# Side-chain changes in a minibinder against an RNA 2',3'-cyclic phosphodiesterase

The starting design was a 67-residue minibinder that could not be placed with confidence on its target, an RNA 2',3'-cyclic phosphodiesterase from Alphaproteobacteria. All structures and shifts in binding described here came from computation, not measurement.

Target sequence: MIRAFLGIDLPHAVRGACLVQQFLLPLPRKLDPETLHLTLVFLGTCPESALKAAHDGFETLREPGFPLSLQGLGLFGKRRPHTAWAGLAPSESLRRLQAKVETIARRAGCPVDARKFAPHVSLGRFSPPGPADTARLERAVAMGAGFRTDPWEVTELTLWRSHLTGKGAQHEVLAHYPLACTPPT

Starting design: MDLDLSRFGIEPSQVESIQVFSDDIVVVRARIRDGDRLRRAYILFVRQPDGRWKPFLNPNGRIYLVR

A model of the two together, with the target as the first chain:
Amino acid sequence: MIRAFLGIDLPHAVRGACLVQQFLLPLPRKLDPETLHLTLVFLGTCPESALKAAHDGFETLREPGFPLSLQGLGLFGKRRPHTAWAGLAPSESLRRLQAKVETIARRAGCPVDARKFAPHVSLGRFSPPGPADTARLERAVAMGAGFRTDPWEVTELTLWRSHLTGKGAQHEVLAHYPLACTPPT
Amino acid sequence: MDLDLSRFGIEPSQVESIQVFSDDIVVVRARIRDGDRLRRAYILFVRQPDGRWKPFLNPNGRIYLVR
């Protein structure tokens, strides 16, 4: 059984921008900057046979590369926030690619969640703080609504194995899937 | 910019990139000595009110090492 996910790695410049946001936000706990990524589909804990089938499907991808940028900050957990994140600028290419890779994963037999795709890069994951700290975090996130990065070209997808340790998640690259070259303009 | 990385033990050959976010906030990606090995690190530098630069990565102001 292997816990895995497919996603998009961040270029170093974008990772640096996220590090600045992690410093500025009053996060109870920050994720390791090296683990920051955009998840397209969480495959769950799969038998190796299902993971192999998903890998084979992902190798058939012929989607072109596309521009992507981070935009805005947010929280998951409503009244009891447990995750702070950077958002993505709207992208039809991202939406279409995510739908395709999710279908591939389901057909492979991976236990993919049925929830709607909510593109984000997690910056911190924590036990919900008390009311005053929650209010301060909510204010800081709201003040970060103007957060954005310059766009970058997405040129590949990455399959990661996730290891849950006592000190947090650790990720191991299992594979890369190049996207097709975008024609020059 | 008046950030002198050699004062923090970072030689130019160790620097992989420098991102300037403002007059007071800079992120440096560099290879940093960790014992006998070099490891990549993202180092946040924040200019203090007195004009000095401070490396600032995580709660205790320690340099953040990239594994």

Each design was made from the running best and compared with it. Residues belong to the binder unless identified as the target's.

## 1. Gln19→Thr

Gln19, on the first strand, was replaced by the shorter, β-branched threonine. Without a reliable pose, the glutamine had no assignable partners. The design underperformed in silico and was set aside. Its placement was also uncertain, so no contact could explain the result.

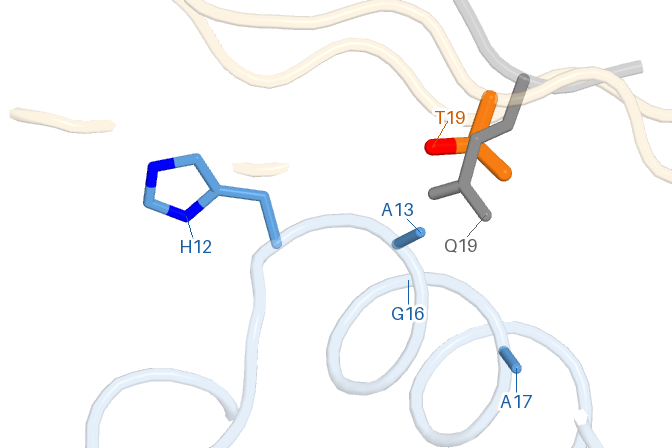
Gln19→Thr, with the old side chain in gray, the new one in orange, and target His12, Ala13, Gly16 and Ala17 in blue. Throughout, dashed lines are the polar contacts of just the one model drawn; the text goes by what most predictions agree on, which may be fewer bonds.

## 2. Gln19→Ser

The same glutamine was changed to serine, which offers a hydroxyl without a branch. Predicted affinity was lower, and the starting design remained the running best. Again no dependable pose emerged. Since both replacements were short, lost reach was a more plausible common cause than branching.

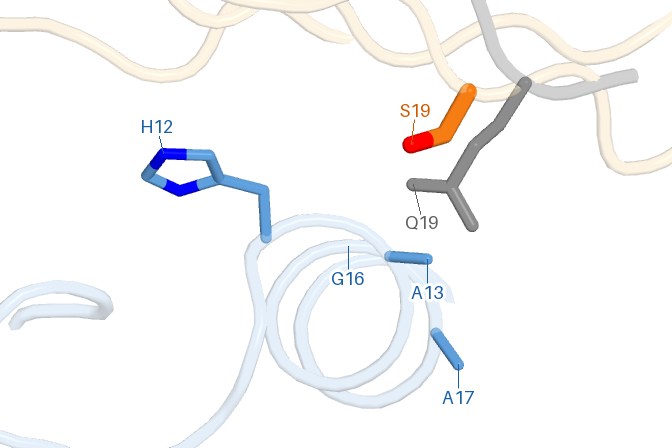
Gln19→Ser, shown with target His12, Ala13, Gly16 and Ala17.

## 3. Arg29→Tyr

On the second strand, Arg29, whose contacts were likewise undefined, became tyrosine. This design was a far better predicted binder and became the running best.

The binder now adopted a defined pose against a target helix, with Tyr29 resting on target His12 and hydrogen-bonding to it. A neutral side chain may have suited this histidine better than a long, cationic one, particularly with target Arg15 a helical turn away. The gain could therefore have come from removing arginine as much as from adding tyrosine.

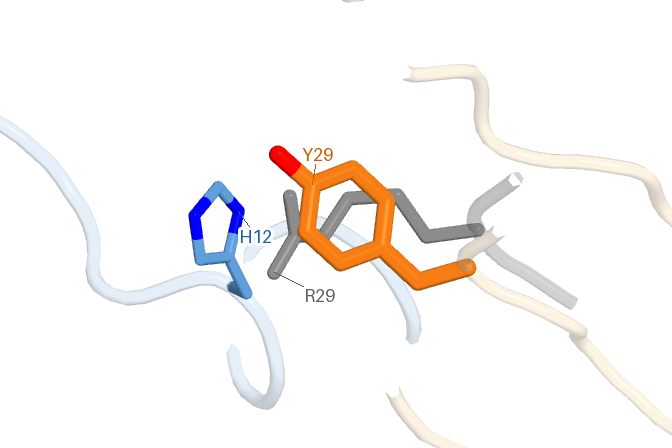
Arg29→Tyr beside target His12.

## 4. Phe21→Lys

Phe21, on the first strand, lay against Gly16, Ala17 and Val20 of the target helix. Changing it to lysine was predicted to impair binding severely, and the change was dropped. The binder could no longer be positioned reliably. Glycine and alanine leave a shallow, nonpolar patch on a helix, which probably accommodated a flat ring much better than a flexible, charged chain.

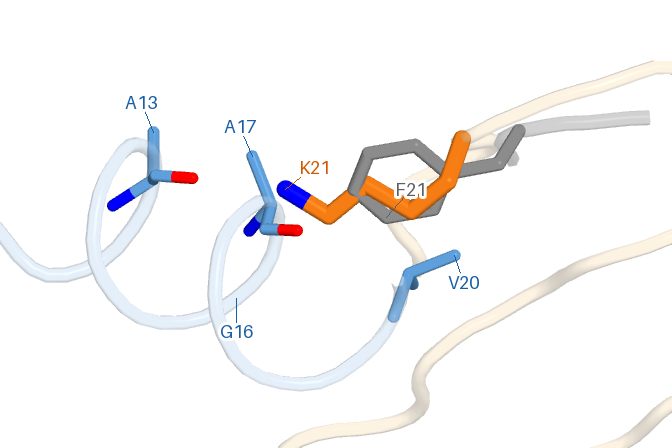
Phe21→Lys, laid onto the earlier design's pose, with target Ala13, Gly16, Ala17 and Val20.

## 5. Phe21→Tyr and Asn58→Lys

Phe21, covering target Gly16, Ala17 and Val20, became tyrosine, while the loop residue Asn58, which only grazed target Pro33, became lysine. The pair was predicted to diminish binding, and neither change was kept.

Tyr21 still met target Ala17 and Val20 and hydrogen-bonded to the backbone of that alanine, but lost contact with target Gly16. Lys58 formed a salt bridge with target Asp32. These polar interactions may not have repaid the cost of stripping water from the new groups, although the two changes could not be judged separately.

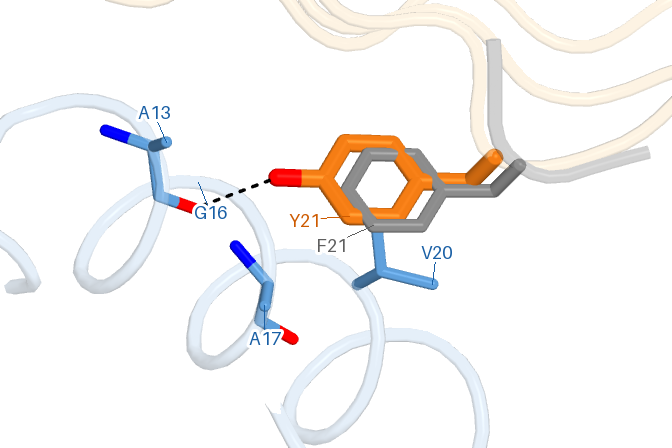
Phe21→Tyr with target Ala13, Gly16, Ala17 and Val20.

## 6. Leu44→Gly and Asn58→Pro

Leu44, a third-strand residue in contact with target Phe23, was changed to glycine, and Asn58, at the fringe of target Pro33, to proline. Predicted affinity was much lower, and the running best stood.

The complex lost its well-defined arrangement. Glycine removed a hydrophobic side chain and tends to destabilize strands, while proline restricts the shape of a loop. Either could have been responsible.

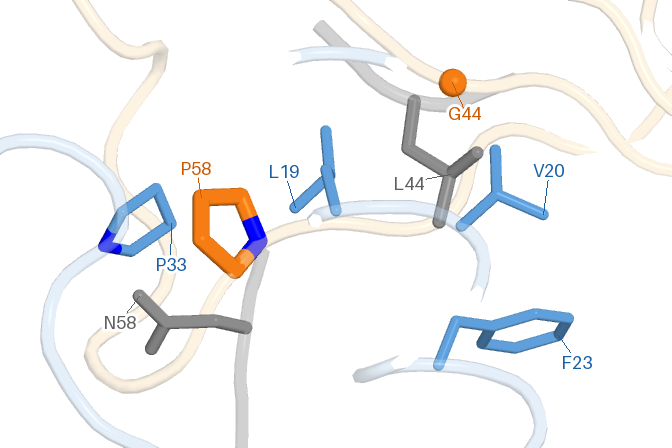
Leu44→Gly and Asn58→Pro with target Leu19, Val20, Phe23 and Pro33.

## 7. Arg40→Lys and Phe56→His

Arg40, on the third strand and without a lasting target contact, became lysine. Phe56, a loop residue leaning on target Phe23, became histidine. The design outperformed the running best by a wide margin in silico, and both changes were carried forward.

His56 kept the contact with target Phe23, and Lys40 found no regular partner. Elsewhere, Tyr29 gained a hydrogen bond to the backbone of target His12, while Tyr42 left target His12 and Arg15 to lie against target Glu34 and hydrogen-bond to it. The smaller ring at position 56 may have let the binder settle differently, but neither change was tested alone.

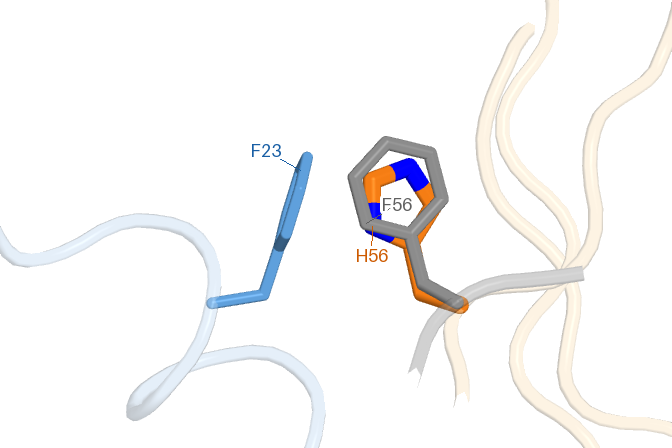
Phe56→His next to target Phe23.

## 8. Leu38→Glu

Leu38, on the third strand, made no persistent contact with the target and was replaced by glutamate. Predicted affinity was essentially unchanged, so the running best kept its leucine. Glu38 did not engage the target either, which probably explained why the added charge mattered so little.

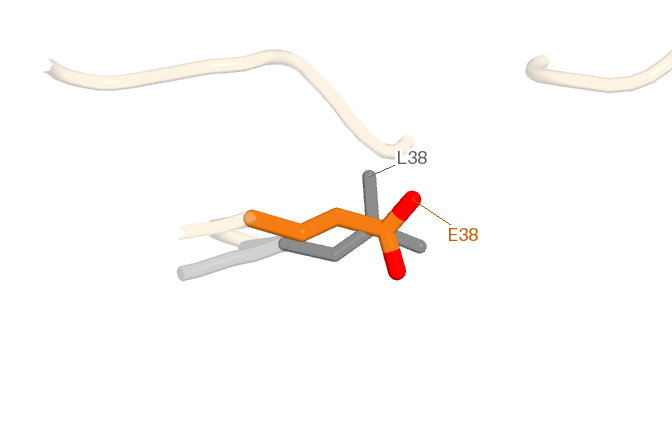
Leu38→Glu, with no target residue near enough to be drawn.

## 9. His56→Tyr

His56, which sat against target Phe23, was exchanged for tyrosine. The result was a poorer predicted binder, and histidine was retained.

Tyr56 still touched target Phe23, but the hydrogen bonds from Tyr29 to the target His12 backbone and from Tyr42 to target Glu34 disappeared. Tyr42 returned to target His12, and Val27 replaced Leu44 against target Leu19. The partial return to the arrangement seen with Phe56 suggested that a six-membered ring here seated the binder less favorably than histidine did.

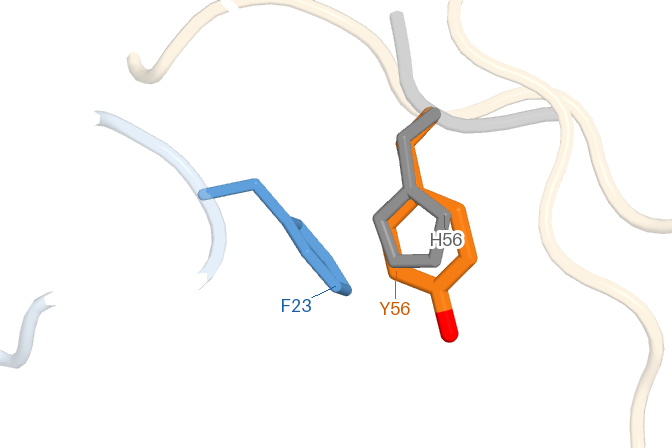
His56→Tyr next to target Phe23.

## 10. Gln19→Thr, Phe21→His, Tyr29→Phe and Lys40→Arg

Four positions changed together, to threonine, histidine, phenylalanine and arginine. Beforehand, Gln19 and Tyr29 touched target Ala13 and His12, respectively, each hydrogen-bonding to its partner's backbone. Phe21 covered target Ala17 and Val20, and Lys40 had no stable partner. The combination was predicted to diminish binding sharply and was discarded.

Thr19 scarcely reached target Ala13, and Phe29 met target His12 without a hydrogen bond. His21 lay on target Val20 and Leu24, while Arg40 hydrogen-bonded to target His12. Among other shifts, Tyr42 moved from target Glu34 to target His12. Losing both bonds to the helix backbone and placing a polar ring on a nonpolar patch were plausible causes, though their shares were unresolved.

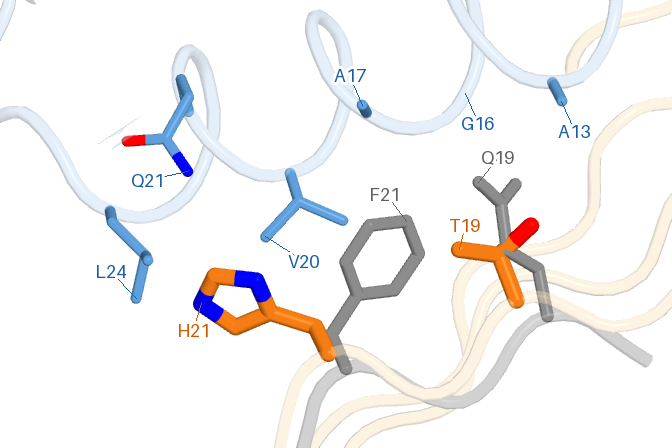
Phe21→His and Gln19→Thr with target Ala13, Gly16, Ala17, Val20, Gln21 and Leu24.

## 11. Ile32→Val

Ile32, a second-strand residue with no consistent target contact, was shortened to valine. The design performed about as well as the running best in silico and was not adopted.

Val32 also stayed out of the interface. Gln19 lost its hold on target Ala13, but Tyr29 took up that residue, moving its backbone hydrogen bond there from target His12, which Lys40 now touched. These exchanges may have roughly cancelled.

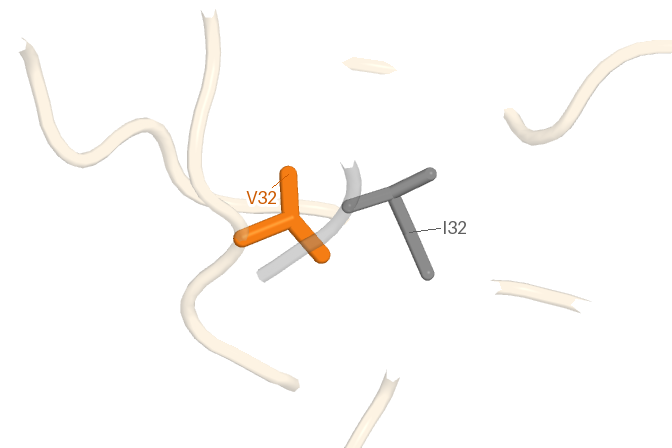
Ile32→Val, with no target residue close enough to appear.

## 12. Leu38→Glu, Lys40→Tyr, Phe45→Tyr and Asn60→Glu

On the third strand, Leu38 became glutamate and both Lys40 and Phe45 became tyrosine, while Asn60, in a loop, became glutamate. None of the old residues had a sustained target contact. Together the changes were predicted to improve binding, and all four entered the running best.

The new residues made no sustained contacts either. Tyr42, however, left target Glu34 for target His12 and Arg15, gaining a hydrogen bond to the histidine's backbone as Tyr29 lost its own. These contacts did not clearly explain the gain. A more negative binder may have complemented basic target residues, but no single change could be credited, and Leu38→Glu alone had been neutral.

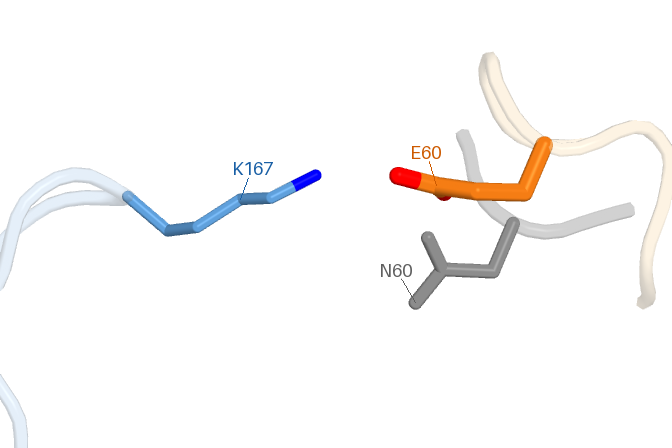
Asn60→Glu with target Lys167.

## 13. Tyr29→Thr and Tyr42→His

Tyr29, resting on target His12, became threonine. Tyr42, which spanned target His12, Arg15, Gly16 and Leu19 and hydrogen-bonded to the backbone of the first, became histidine. Predicted affinity stayed about level, and both tyrosines were kept.

The smaller residues touched the same partners, although His42 lacked the hydrogen bond. Tyr40 reached target His12 and Val66 reached target Arg15 and Pro33, while the Arg67 backbone lost its bond to target Glu34. Preserved and added packing may have offset the lost bonds, and a ring at position 29 appeared dispensable in this setting.

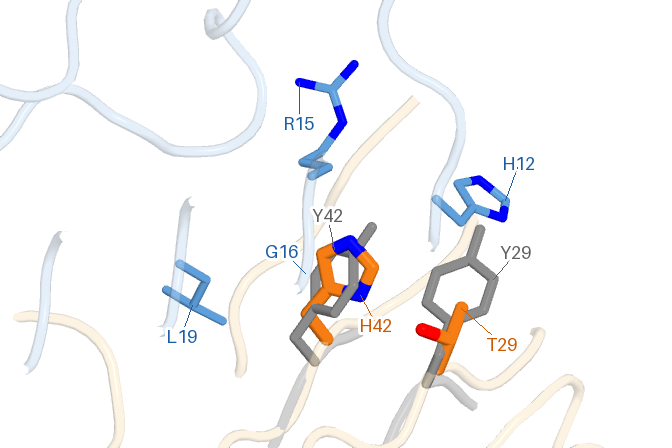
Tyr42→His and Tyr29→Thr with target His12, Arg15, Gly16 and Leu19.

## 14. Gln19→Glu and Val66→Leu

Gln19, which touched target Ala13 and hydrogen-bonded to its backbone, became glutamate. Val66, on the fifth strand against target Glu34, became leucine. The design underperformed heavily in silico and was not carried forward.

Both new residues kept those partners, but Glu19 made no hydrogen bond. Glutamine's amide can donate to a backbone carbonyl, whereas a charged carboxylate cannot. A need for a long, neutral donor would also fit the threonine and serine results, although a contribution from Leu66 could not be excluded.

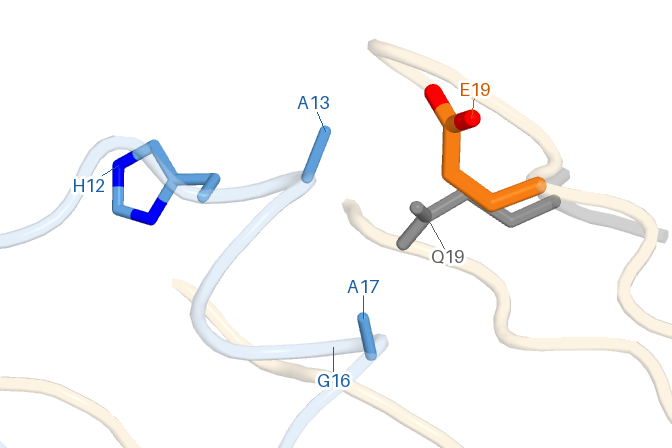
Gln19→Glu with target His12, Ala13, Gly16 and Ala17.

## 15. Tyr42→Glu and Arg67→His

Tyr42, lying across target His12, Arg15, Gly16 and Leu19, was changed to glutamate. The terminal Arg67, which lay along target Glu34 and bonded to it through its own backbone, became histidine. The changes were predicted to impair binding, and neither was kept.

Glu42 still touched target His12 and Arg15, but its hydrogen bond went to the backbone of target Gly16 instead of His12, and it missed target Leu19. His67 only brushed target Glu34. The reduced packing probably outweighed a new hydrogen bond from His56 to target Lys30 and a contact between Val66 and target Arg15.

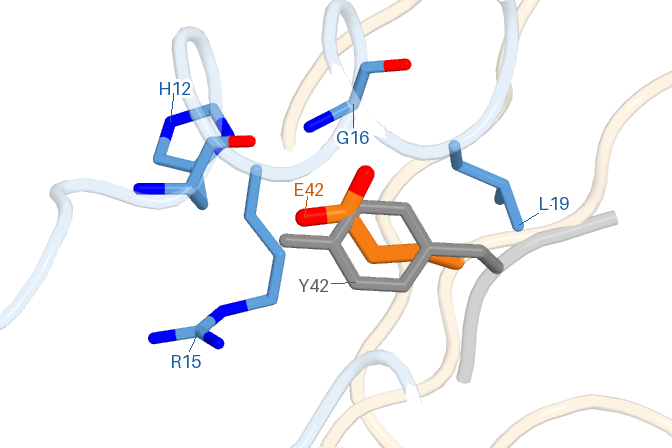
Tyr42→Glu with target His12, Arg15, Gly16 and Leu19.

## The final design and the target's preferences

Design 12 was the best overall and a far better predicted binder than the start, with a confidently modelled interface. It carried Arg29→Tyr, Leu38→Glu, Arg40→Tyr (by way of lysine), Phe45→Tyr, Phe56→His and Asn60→Glu.

Final design: MDLDLSRFGIEPSQVESIQVFSDDIVVVYARIRDGDRERYAYILYVRQPDGRWKPHLNPEGRIYLVR

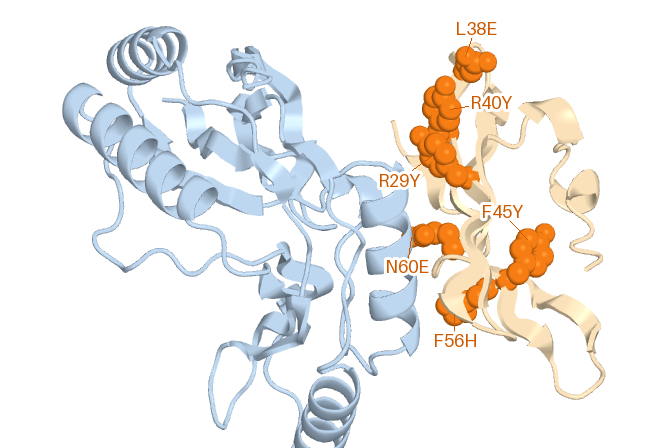
The final complex, with the target in pale blue, the binder in pale orange, and side chains that differ from the start as orange spheres.

The predictions favored a binder whose strands covered the target helix from His12 to Leu24 with uncharged side chains. At the His12 end, they favored glutamine at position 19, bonding to the backbone of target Ala13, a neutral residue at 29, and a ring at 42 reaching to target Leu19. Tyrosine served at both 29 and 42, and the threonine and histidine pair did about as well.

Further along, the preferred surface was largely hydrophobic, with Phe21 on target Ala17 and Val20, Leu44 on target Val20 and Phe23, and the compact His56 beside that phenylalanine. Ile25, Val46 and Tyr64 added nonpolar contacts but were never varied, while Val66 and Arg67 held target Glu34.

The predictions disfavored arginine at 29, short side chains at 19, lysine at 21 and tyrosine at 56. With less certainty, because the changes came in combination, they also argued against glutamate at 19 or 42, polar rings at 21 and glycine at 44. Overall, they favored keeping the helix closely covered over adding polar contacts at the expense of that packing.